# Tuning a minibinder against an SmtB-like repressor

The starting design is an 80-residue helical minibinder that lays its second helix across a homolog of the transcriptional repressor SmtB from Acholeplasmataceae, with its third helix alongside.

Target: MACKENCNCTLFHKDVIDKVENKMKDDKTYIEISELLKVMSDLTRIKMLEAISEDELCVCDLGHVLGITKSAVSHQLKTLKKYNLVSSNRIGKMVYYKLKNKAIIDLIHASYKELRG

Starting binder: DNKFEKKLKEIFKEGKPIVKSLLKDMGVDISEEDFENYMDQLYYEGYINFDEDDEDLEEKVFKMMMSLVKDIYDDYKKSQ

Modelled complex:
Amino acid sequence: MACKENCNCTLFHKDVIDKVENKMKDDKTYIEISELLKVMSDLTRIKMLEAISEDELCVCDLGHVLGITKSAVSHQLKTLKKYNLVSSNRIGKMVYYKLKNKAIIDLIHASYKELRG
Amino acid sequence: DNKFEKKLKEIFKEGKPIVKSLLKDMGVDISEEDFENYMDQLYYEGYINFDEDDEDLEEKVFKMMMSLVKDIYDDYKKSQ
């Protein structure tokens, strides 16, 4: 039996549809979430966020940990700072970088948990 | 085209010898390696924190350099 003849997308879903529509946020919110996820979808940026999850690290430390140049580290940190994910902390003669909000690391850890089952 | 990076490098090229001369005039004994490392970190701090649209970029970088000089001097005084 073809769906076209018996497809009855019907009133019995109305209560569920109304509930879902009431829970939906505006498009601006989903655009912002999408952009955040695009920023996070880079291998180096994910590893960088993990590296500073519990510690403050300077550009040199991050270059060592990630196996990339200080210039490459600085480009990534500029992107992360633009999206308000990291902040800097000057302690005397040294500048260290840290997560601005721990919520981003919870997303990374939830992703890890999903992959491991 | 990386106009911001070029402008920032030019500011550091001019400011770096001034900072070095100032530290020497203040009697601070700092190794060349340490001086280079601190200036390098300051460059990356400027790169990360500032934009090409900053009309006061040179002033902001100068303030960072003077803050570094103060911190180096304070540490030197403590070691005396």
């Amino acid at each position: 039996m073809a769906c076209k003849e018996n497809c009855n997308c019907t009133l019995f879903h109305k209560d569920v549809i109304d509930k879902v529509e009431n829970k939906m946020k505006d498009d601006k919110t989903y655009i912002e979430i999408s952009e955040l996820l695009k920023v996070m979808s880079d291998l180096t940026r994910i590893k960088m966020l993990e590296a500073i999850s519990e510690d403050e690290l300077c550009v040199c430390d991050l270059g060592h940990v990630l196996g990339i140049t200080k210039s490459a580290v600085s480009h990534q940190l500029k992107t992360l700072k633009k999206y308000n994910l990291v902040s800097s902390n000057r302690i005397g003669k040294m500048v260290y970088y840290k997560l601005k909000n721990k919520a981003i690391i919870d997303l990374i850890h939830a992703s890890y948990k999903e992959l491991r089952g | 085209d990386n106009k911001f990076e070029k402008k920032l490098k030019e500011i550091f090229k001019e400011g770096k010898p001034i900072v070095k001369s100032l530290l020497k005039d203040m009697g601070v004994d700092i190794s060349e390696e340490d001086f280079e490392n601190y200036m390098d970190q300051l460059y990356y701090e400027g790169y990360i924190n500032f934009d090409e649209d900053d009309e006061d970029l040179e002033e902001k970088v100068f303030k960072m350099m003077m803050s570094l000089v103060k911190d180096i001097y304070d540490d030197y005084k403590k070691s005396q």

The binder's second helix runs from the target helix bearing K70, S74 and K78 to the strands bearing R90, M94 and V95. Its third helix meets the target loop at G92 and K93.

Nothing here is measured: the structures are computed, and each outcome reflects how a prediction model rates the interface. Every mutant is compared with the parent sequence, the best design up to that point.

## 1. What does N37F do?

N37, on the binder's second helix, has no lasting contact with the target. With phenylalanine there, the mutant scores above the start and becomes the parent sequence. The ring rests on target M94, and binder Q41 now packs against target V95, although binder N49 loses its hydrogen bond to target K81. Covering methionine's nonpolar side chain probably explains the gain.

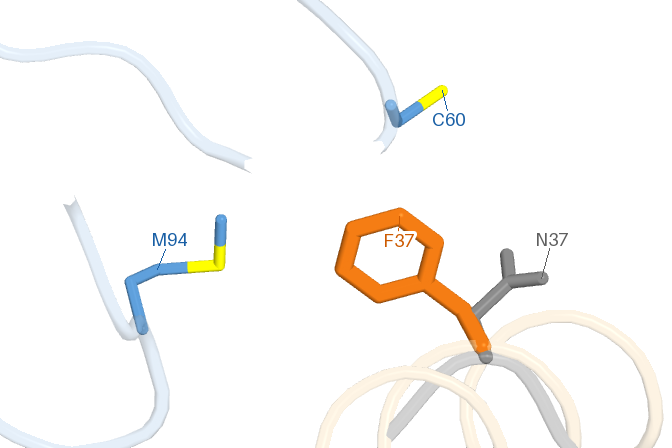
N37F near target C60 and M94, with the old side chain gray, the new one orange and target residues blue. These views use one predicted model apiece and draw its polar contacts as dashes; only those that persist from model to model count as bonds in the text.

## 2. How does Y47H compare?

Binder Y47 lies against target S74, H75 and K78, hydrogen-bonding to H75 and, through its backbone, to K78. Histidine scores about level, so the parent sequence stays. The smaller ring still meets S74 and H75, hydrogen-bonds to S74 instead and keeps the backbone bond, suggesting some freedom in ring type.

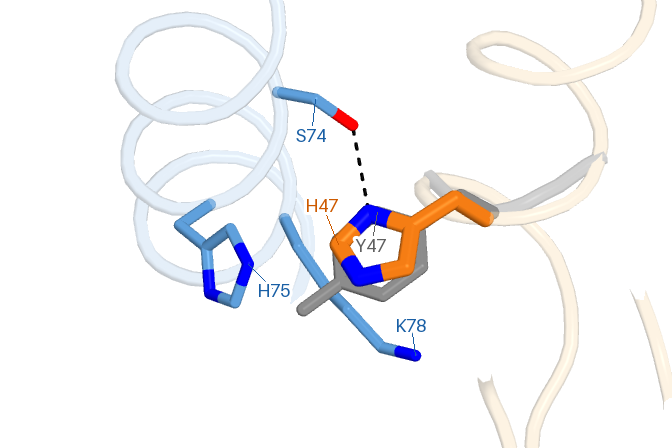
Y47H beside target S74, H75 and K78.

## 3. What happens with I48V?

Binder I48 nestles among target S74, L77 and Y97. Trimming it to valine leaves the score essentially unchanged, and the edit is not kept. Valine reaches the same residues plus K81, so either branched, nonpolar side chain seems to suit this patch.

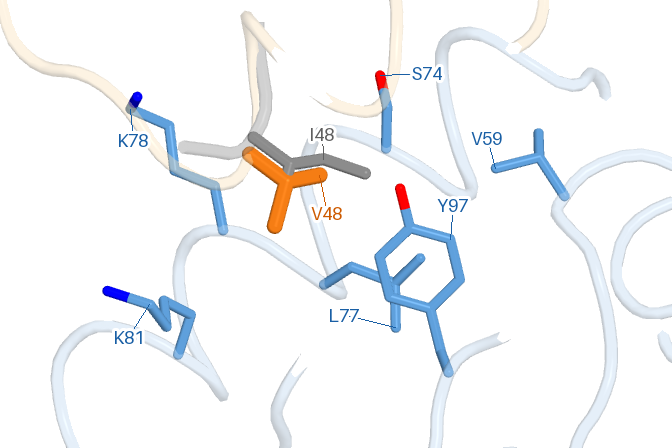
I48V among target S74, L77, K81 and Y97.

## 4. What do F37N, Q41N and L68T do together?

Binder F37 covers target M94, and L68 leans on target K93. Binder Q41 packs against target M94 and V95 while hydrogen-bonding to the backbone of K93 and V95.

This mutant scores far below the parent sequence. N37 loses hold of M94, T68 only grazes target R90, and N41 keeps M94 but neither backbone bond, probably because asparagine is too short. Any of these losses could contribute.

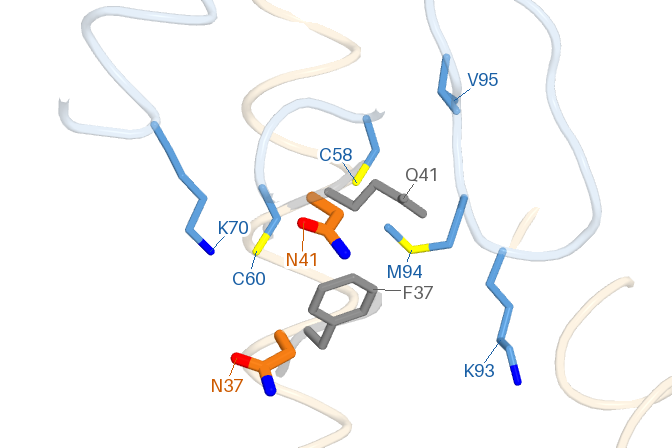
Q41N and F37N near target K93, M94 and V95.

## 5. Where do Y44L, M64K and D71Q lead?

Binder Y44 spans target V59, K70, S71 and S74. On the third helix, M64 brushes target R90 and D71 touches target G92.

The combination scores below the parent sequence, and the pose shifts. L44 now meets target S74, K78 and Y97, K64 finds no steady partner, and Q71 adds target K93. Binder D40 also loses its salt bridge to target K70. A ring at 44 may help hold the helix in place, though this mutant cannot isolate that effect.

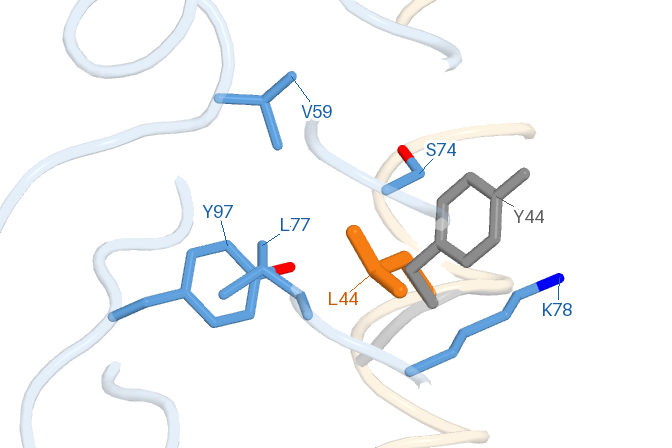
Y44L near target V59, S74, K78 and Y97, with the old binder laid onto the new pose.

## 6. How do Q41L, D71Y and I72L fare?

Binder Q41 bonds to the target backbone, while D71 and I72 touch target G92 and K93, respectively. The triple mutant scores below the parent sequence. L41 still meets M94, but its side chain cannot form hydrogen bonds. Y71 adds contact with K93, whereas L72 loses it and binder D75 gives up its K93 salt bridge. The missing polar contacts are plausible causes.

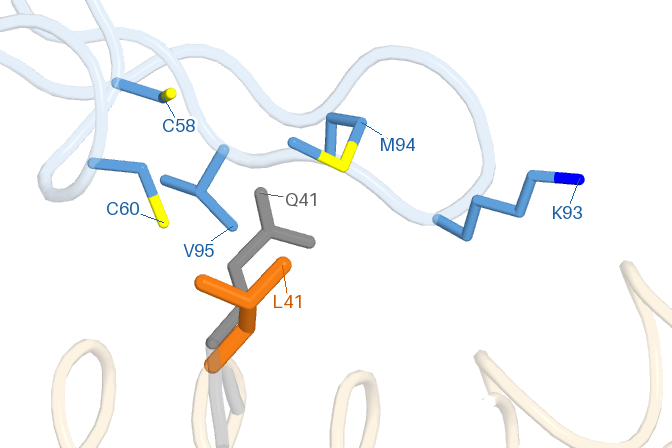
Q41L beside target K93, M94 and V95.

## 7. What comes of Y44F, E45Y and S67E?

Binder Y44 sits against target V59, K70, S71 and S74. Binder E45 pairs with target R90 and touches V95, while S67 has no regular partner.

Together the edits score above the parent sequence, and all are carried forward. F44 keeps tyrosine's contacts, Y45 lies across target S88, R90 and V95, and E67 takes over the R90 salt bridge. Binder M64 also settles against R90. The likely benefit is that the arginine gains nonpolar cover while retaining an acidic partner, though no single edit can claim credit.

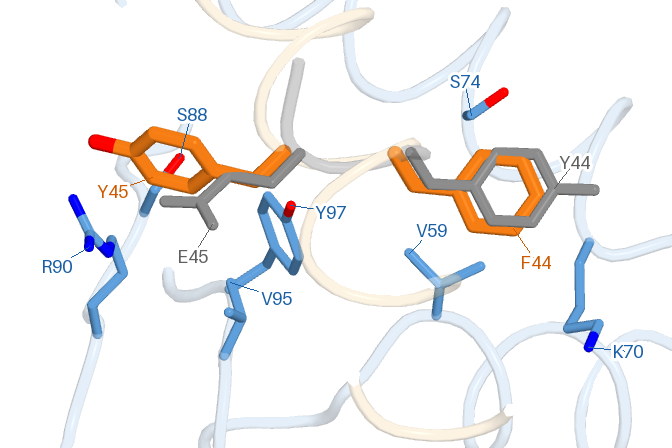
Y44F and E45Y near target V59, K70, S74, S88, R90 and V95.

## 8. What does Y45F change?

Binder Y45 now covers target S88, R90 and V95. Removing its hydroxyl makes little difference to the score, and tyrosine stays. Phenylalanine touches the same residues, so the ring appears to do the work.

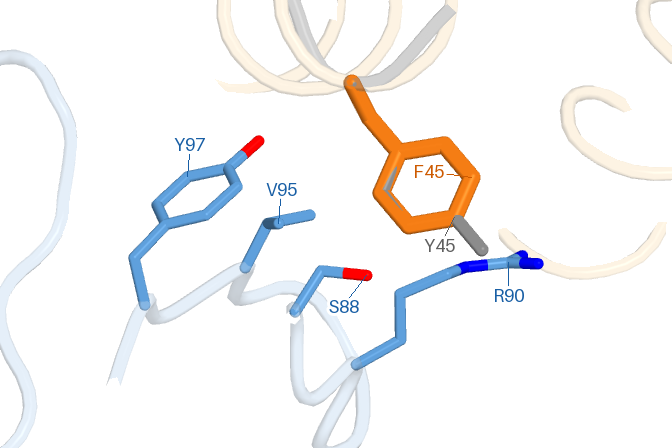
Y45F against target S88, R90 and V95.

## 9. What about Q41F?

Binder Q41 packs on target M94 and V95 and bonds to the backbone of K93 and V95. Phenylalanine scores far below the parent sequence. It finds target C58, V59 and M94, but forfeits the backbone bonds. With only one edit involved, this is good evidence that nonpolar bulk cannot replace glutamine's amide here.

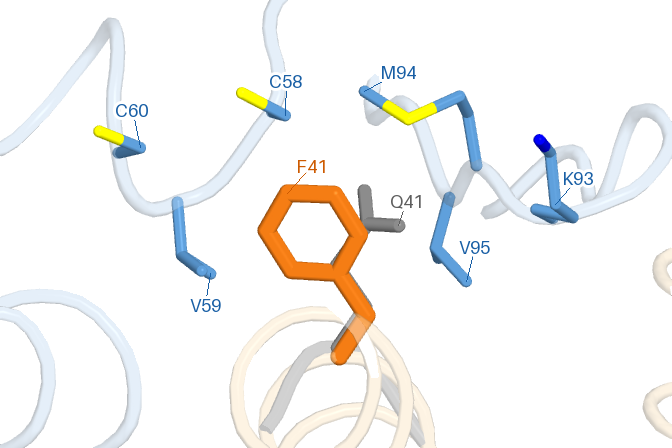
Q41F among target C58, V59, K93, M94 and V95.

## 10. How does D40S play out?

Binder D40 forms a salt bridge with target K70. The serine mutant scores much like the parent sequence and is set aside. S40 hardly reaches K70, which suggests that this charge pair adds little to predicted binding.

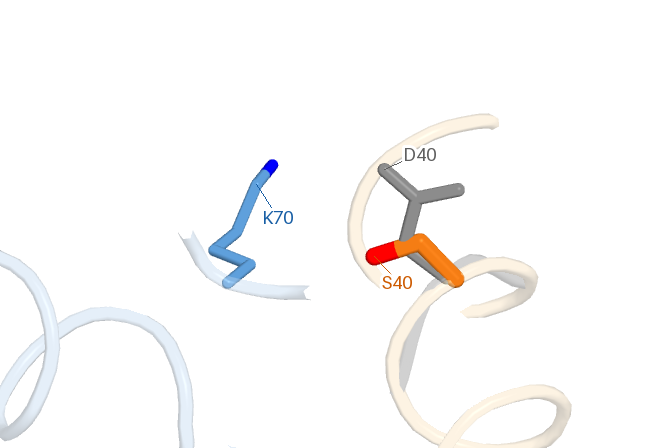
D40S beside target K70.

## 11. What follows from G46A, Y47F and D71A?

Binder G46 makes no sustained target contact. Y47 rests on target S74, H75 and K78, with its hydrogen bond to H75, and D71 touches target G92.

This mutant scores above the parent sequence and replaces it. F47 keeps the packing and the backbone bond to K78 but drops the H75 bond. A71 touches both G92 and K93, while A46 remains out of contact. The contacts offer no clear explanation, though alanine generally favors helices more than glycine or aspartate does.

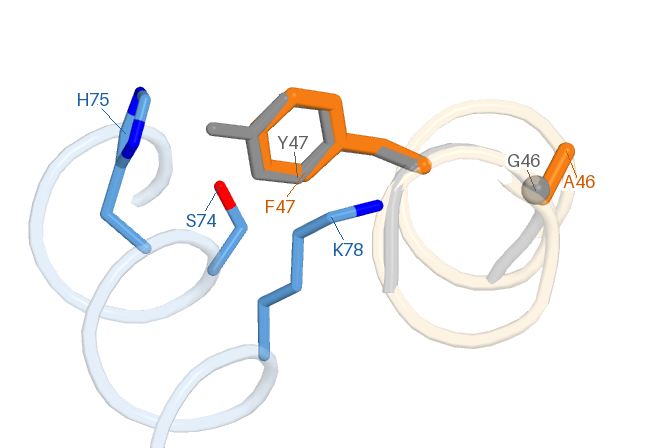
Y47F and G46A near target S74, H75 and K78.

## 12. What is the effect of Q41E, N49R and D75L?

Besides binder Q41's backbone bonds, these edits involve N49's hydrogen bond to target S88 and D75's salt bridge with target K93.

The score lands far below that of the parent sequence. E41 touches only target C58, R49 has no stable partner, and L75 meets K93 without pairing with its charge. Glutamate has glutamine's shape but lacks its hydrogen-bond donor, a plausible problem, although the other edits may share the blame.

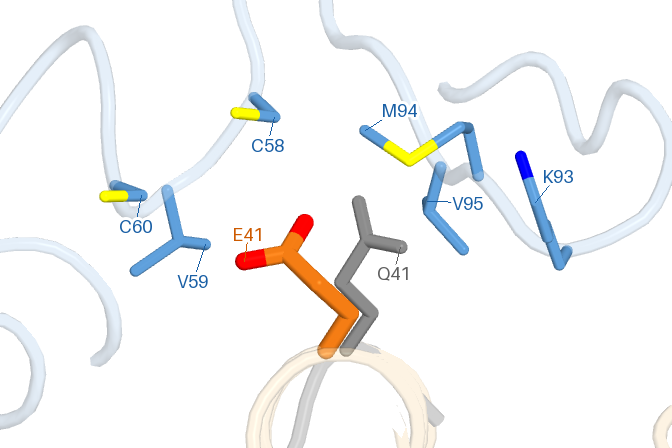
Q41E near target C58, K93, M94 and V95.

## 13. How do E14K, M39I and D40E compare?

Binder E14, on the first helix, and M39, on the second, do not engage the target, while D40 pairs with target K70. The score holds roughly steady, and none of the edits is kept. K14 and I39 stay out of contact, and E40 preserves the salt bridge with some added packing, so the interface changes little.

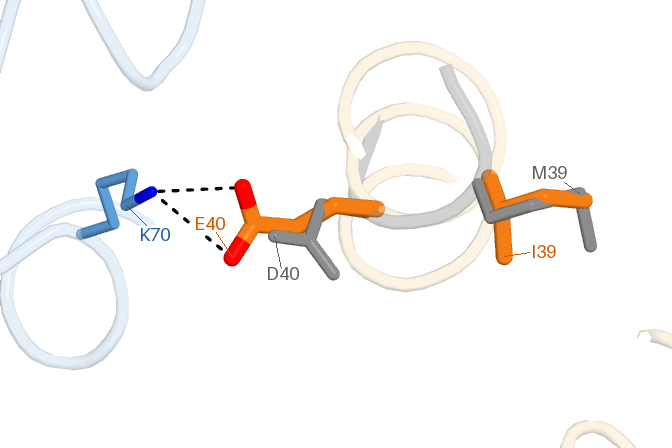
D40E and M39I, with target K70.

## 14. What does the binder's K78A do?

The binder's own K78, on its third helix, has no persistent target contact. Alanine scores on a par with it and is not adopted. It makes no contact either, which probably explains the indifference.

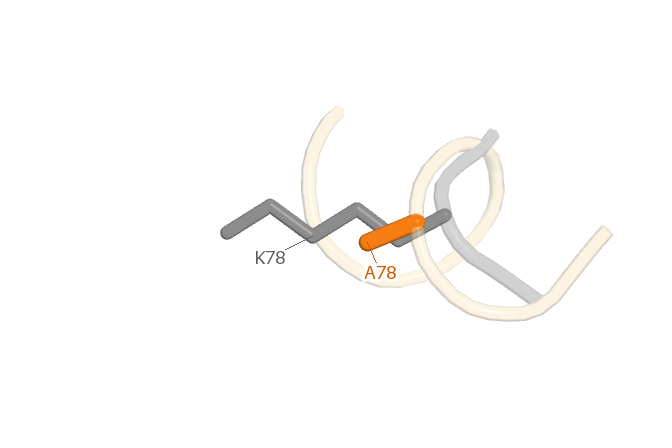
Binder edit K78A, with no target residue close enough to draw.

## 15. What does D40E do alone?

Binder D40 still pairs with target K70. Lengthening it to glutamate scores about the same, leaving the parent sequence in place. E40 keeps the bridge and packs against the lysine, but as with serine, the model seems insensitive to the swap.

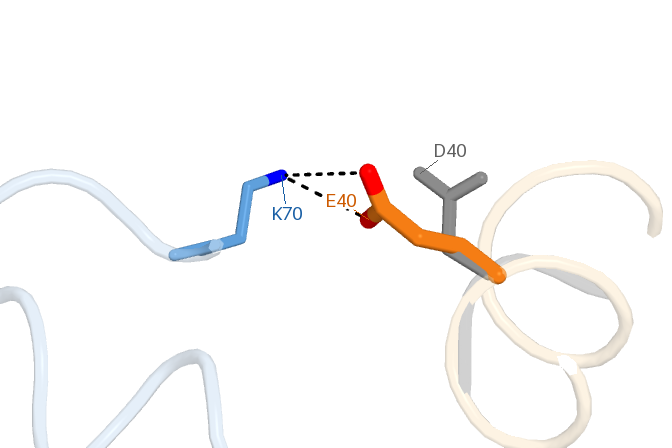
D40E beside target K70.

## 16. How do M39I, I48V and K78A combine?

Of these binder residues, only I48 engages the target, at S74, L77, K81 and Y97. The mutant scores neither clearly above nor below the parent sequence and is not kept. V48 retains those contacts while I39 and A78 make none, consistent with their earlier neutral showings.

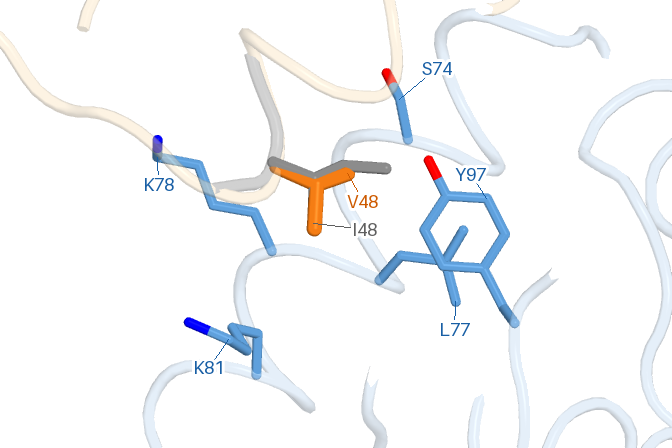
I48V among target S74, L77, K81 and Y97.

## What this target wants from a binder

The best design is mutant 11, carrying N37F, Y44F, E45Y, G46A, Y47F, S67E and D71A. It scores far above the start, with a confidently predicted interface.

Final binder: DNKFEKKLKEIFKEGKPIVKSLLKDMGVDISEEDFEFYMDQLYFYAFINFDEDDEDLEEKVFKMMMELVKAIYDDYKKSQ

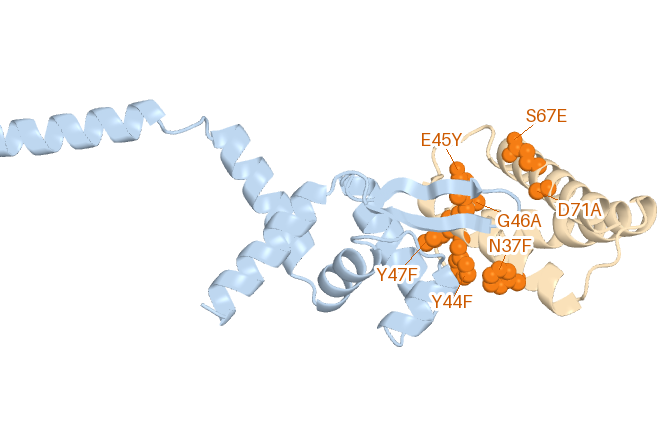
The final complex, with the target pale blue, the binder pale orange and side chains that differ from the start as orange spheres.

The predictions favor glutamine at binder position 41, bonded to the backbone of target K93 and V95. Around it, they favor aromatic rings: at 37 over target M94 and C60, at 44 by V59 and K70, at 45 across R90 and V95, and at 47 against S74 and H75. Tyrosine hydroxyls appear dispensable. Position 48 takes isoleucine or valine against target L77 and Y97.

On the third helix, the favored design pairs binder E67 with target R90 and binder D75 with target K93, while L68, A71 and I72 pack around that lysine. These roles are less certain, because the positions were only edited in groups. Binder positions 14, 39, 40 and 78 tolerate the substitutions tried.

The predictions argue most strongly against replacing Q41, since every mutant that does so scores lower. More tentatively, they discourage giving up the ring at 44 or loosening the binder's hold on target K93.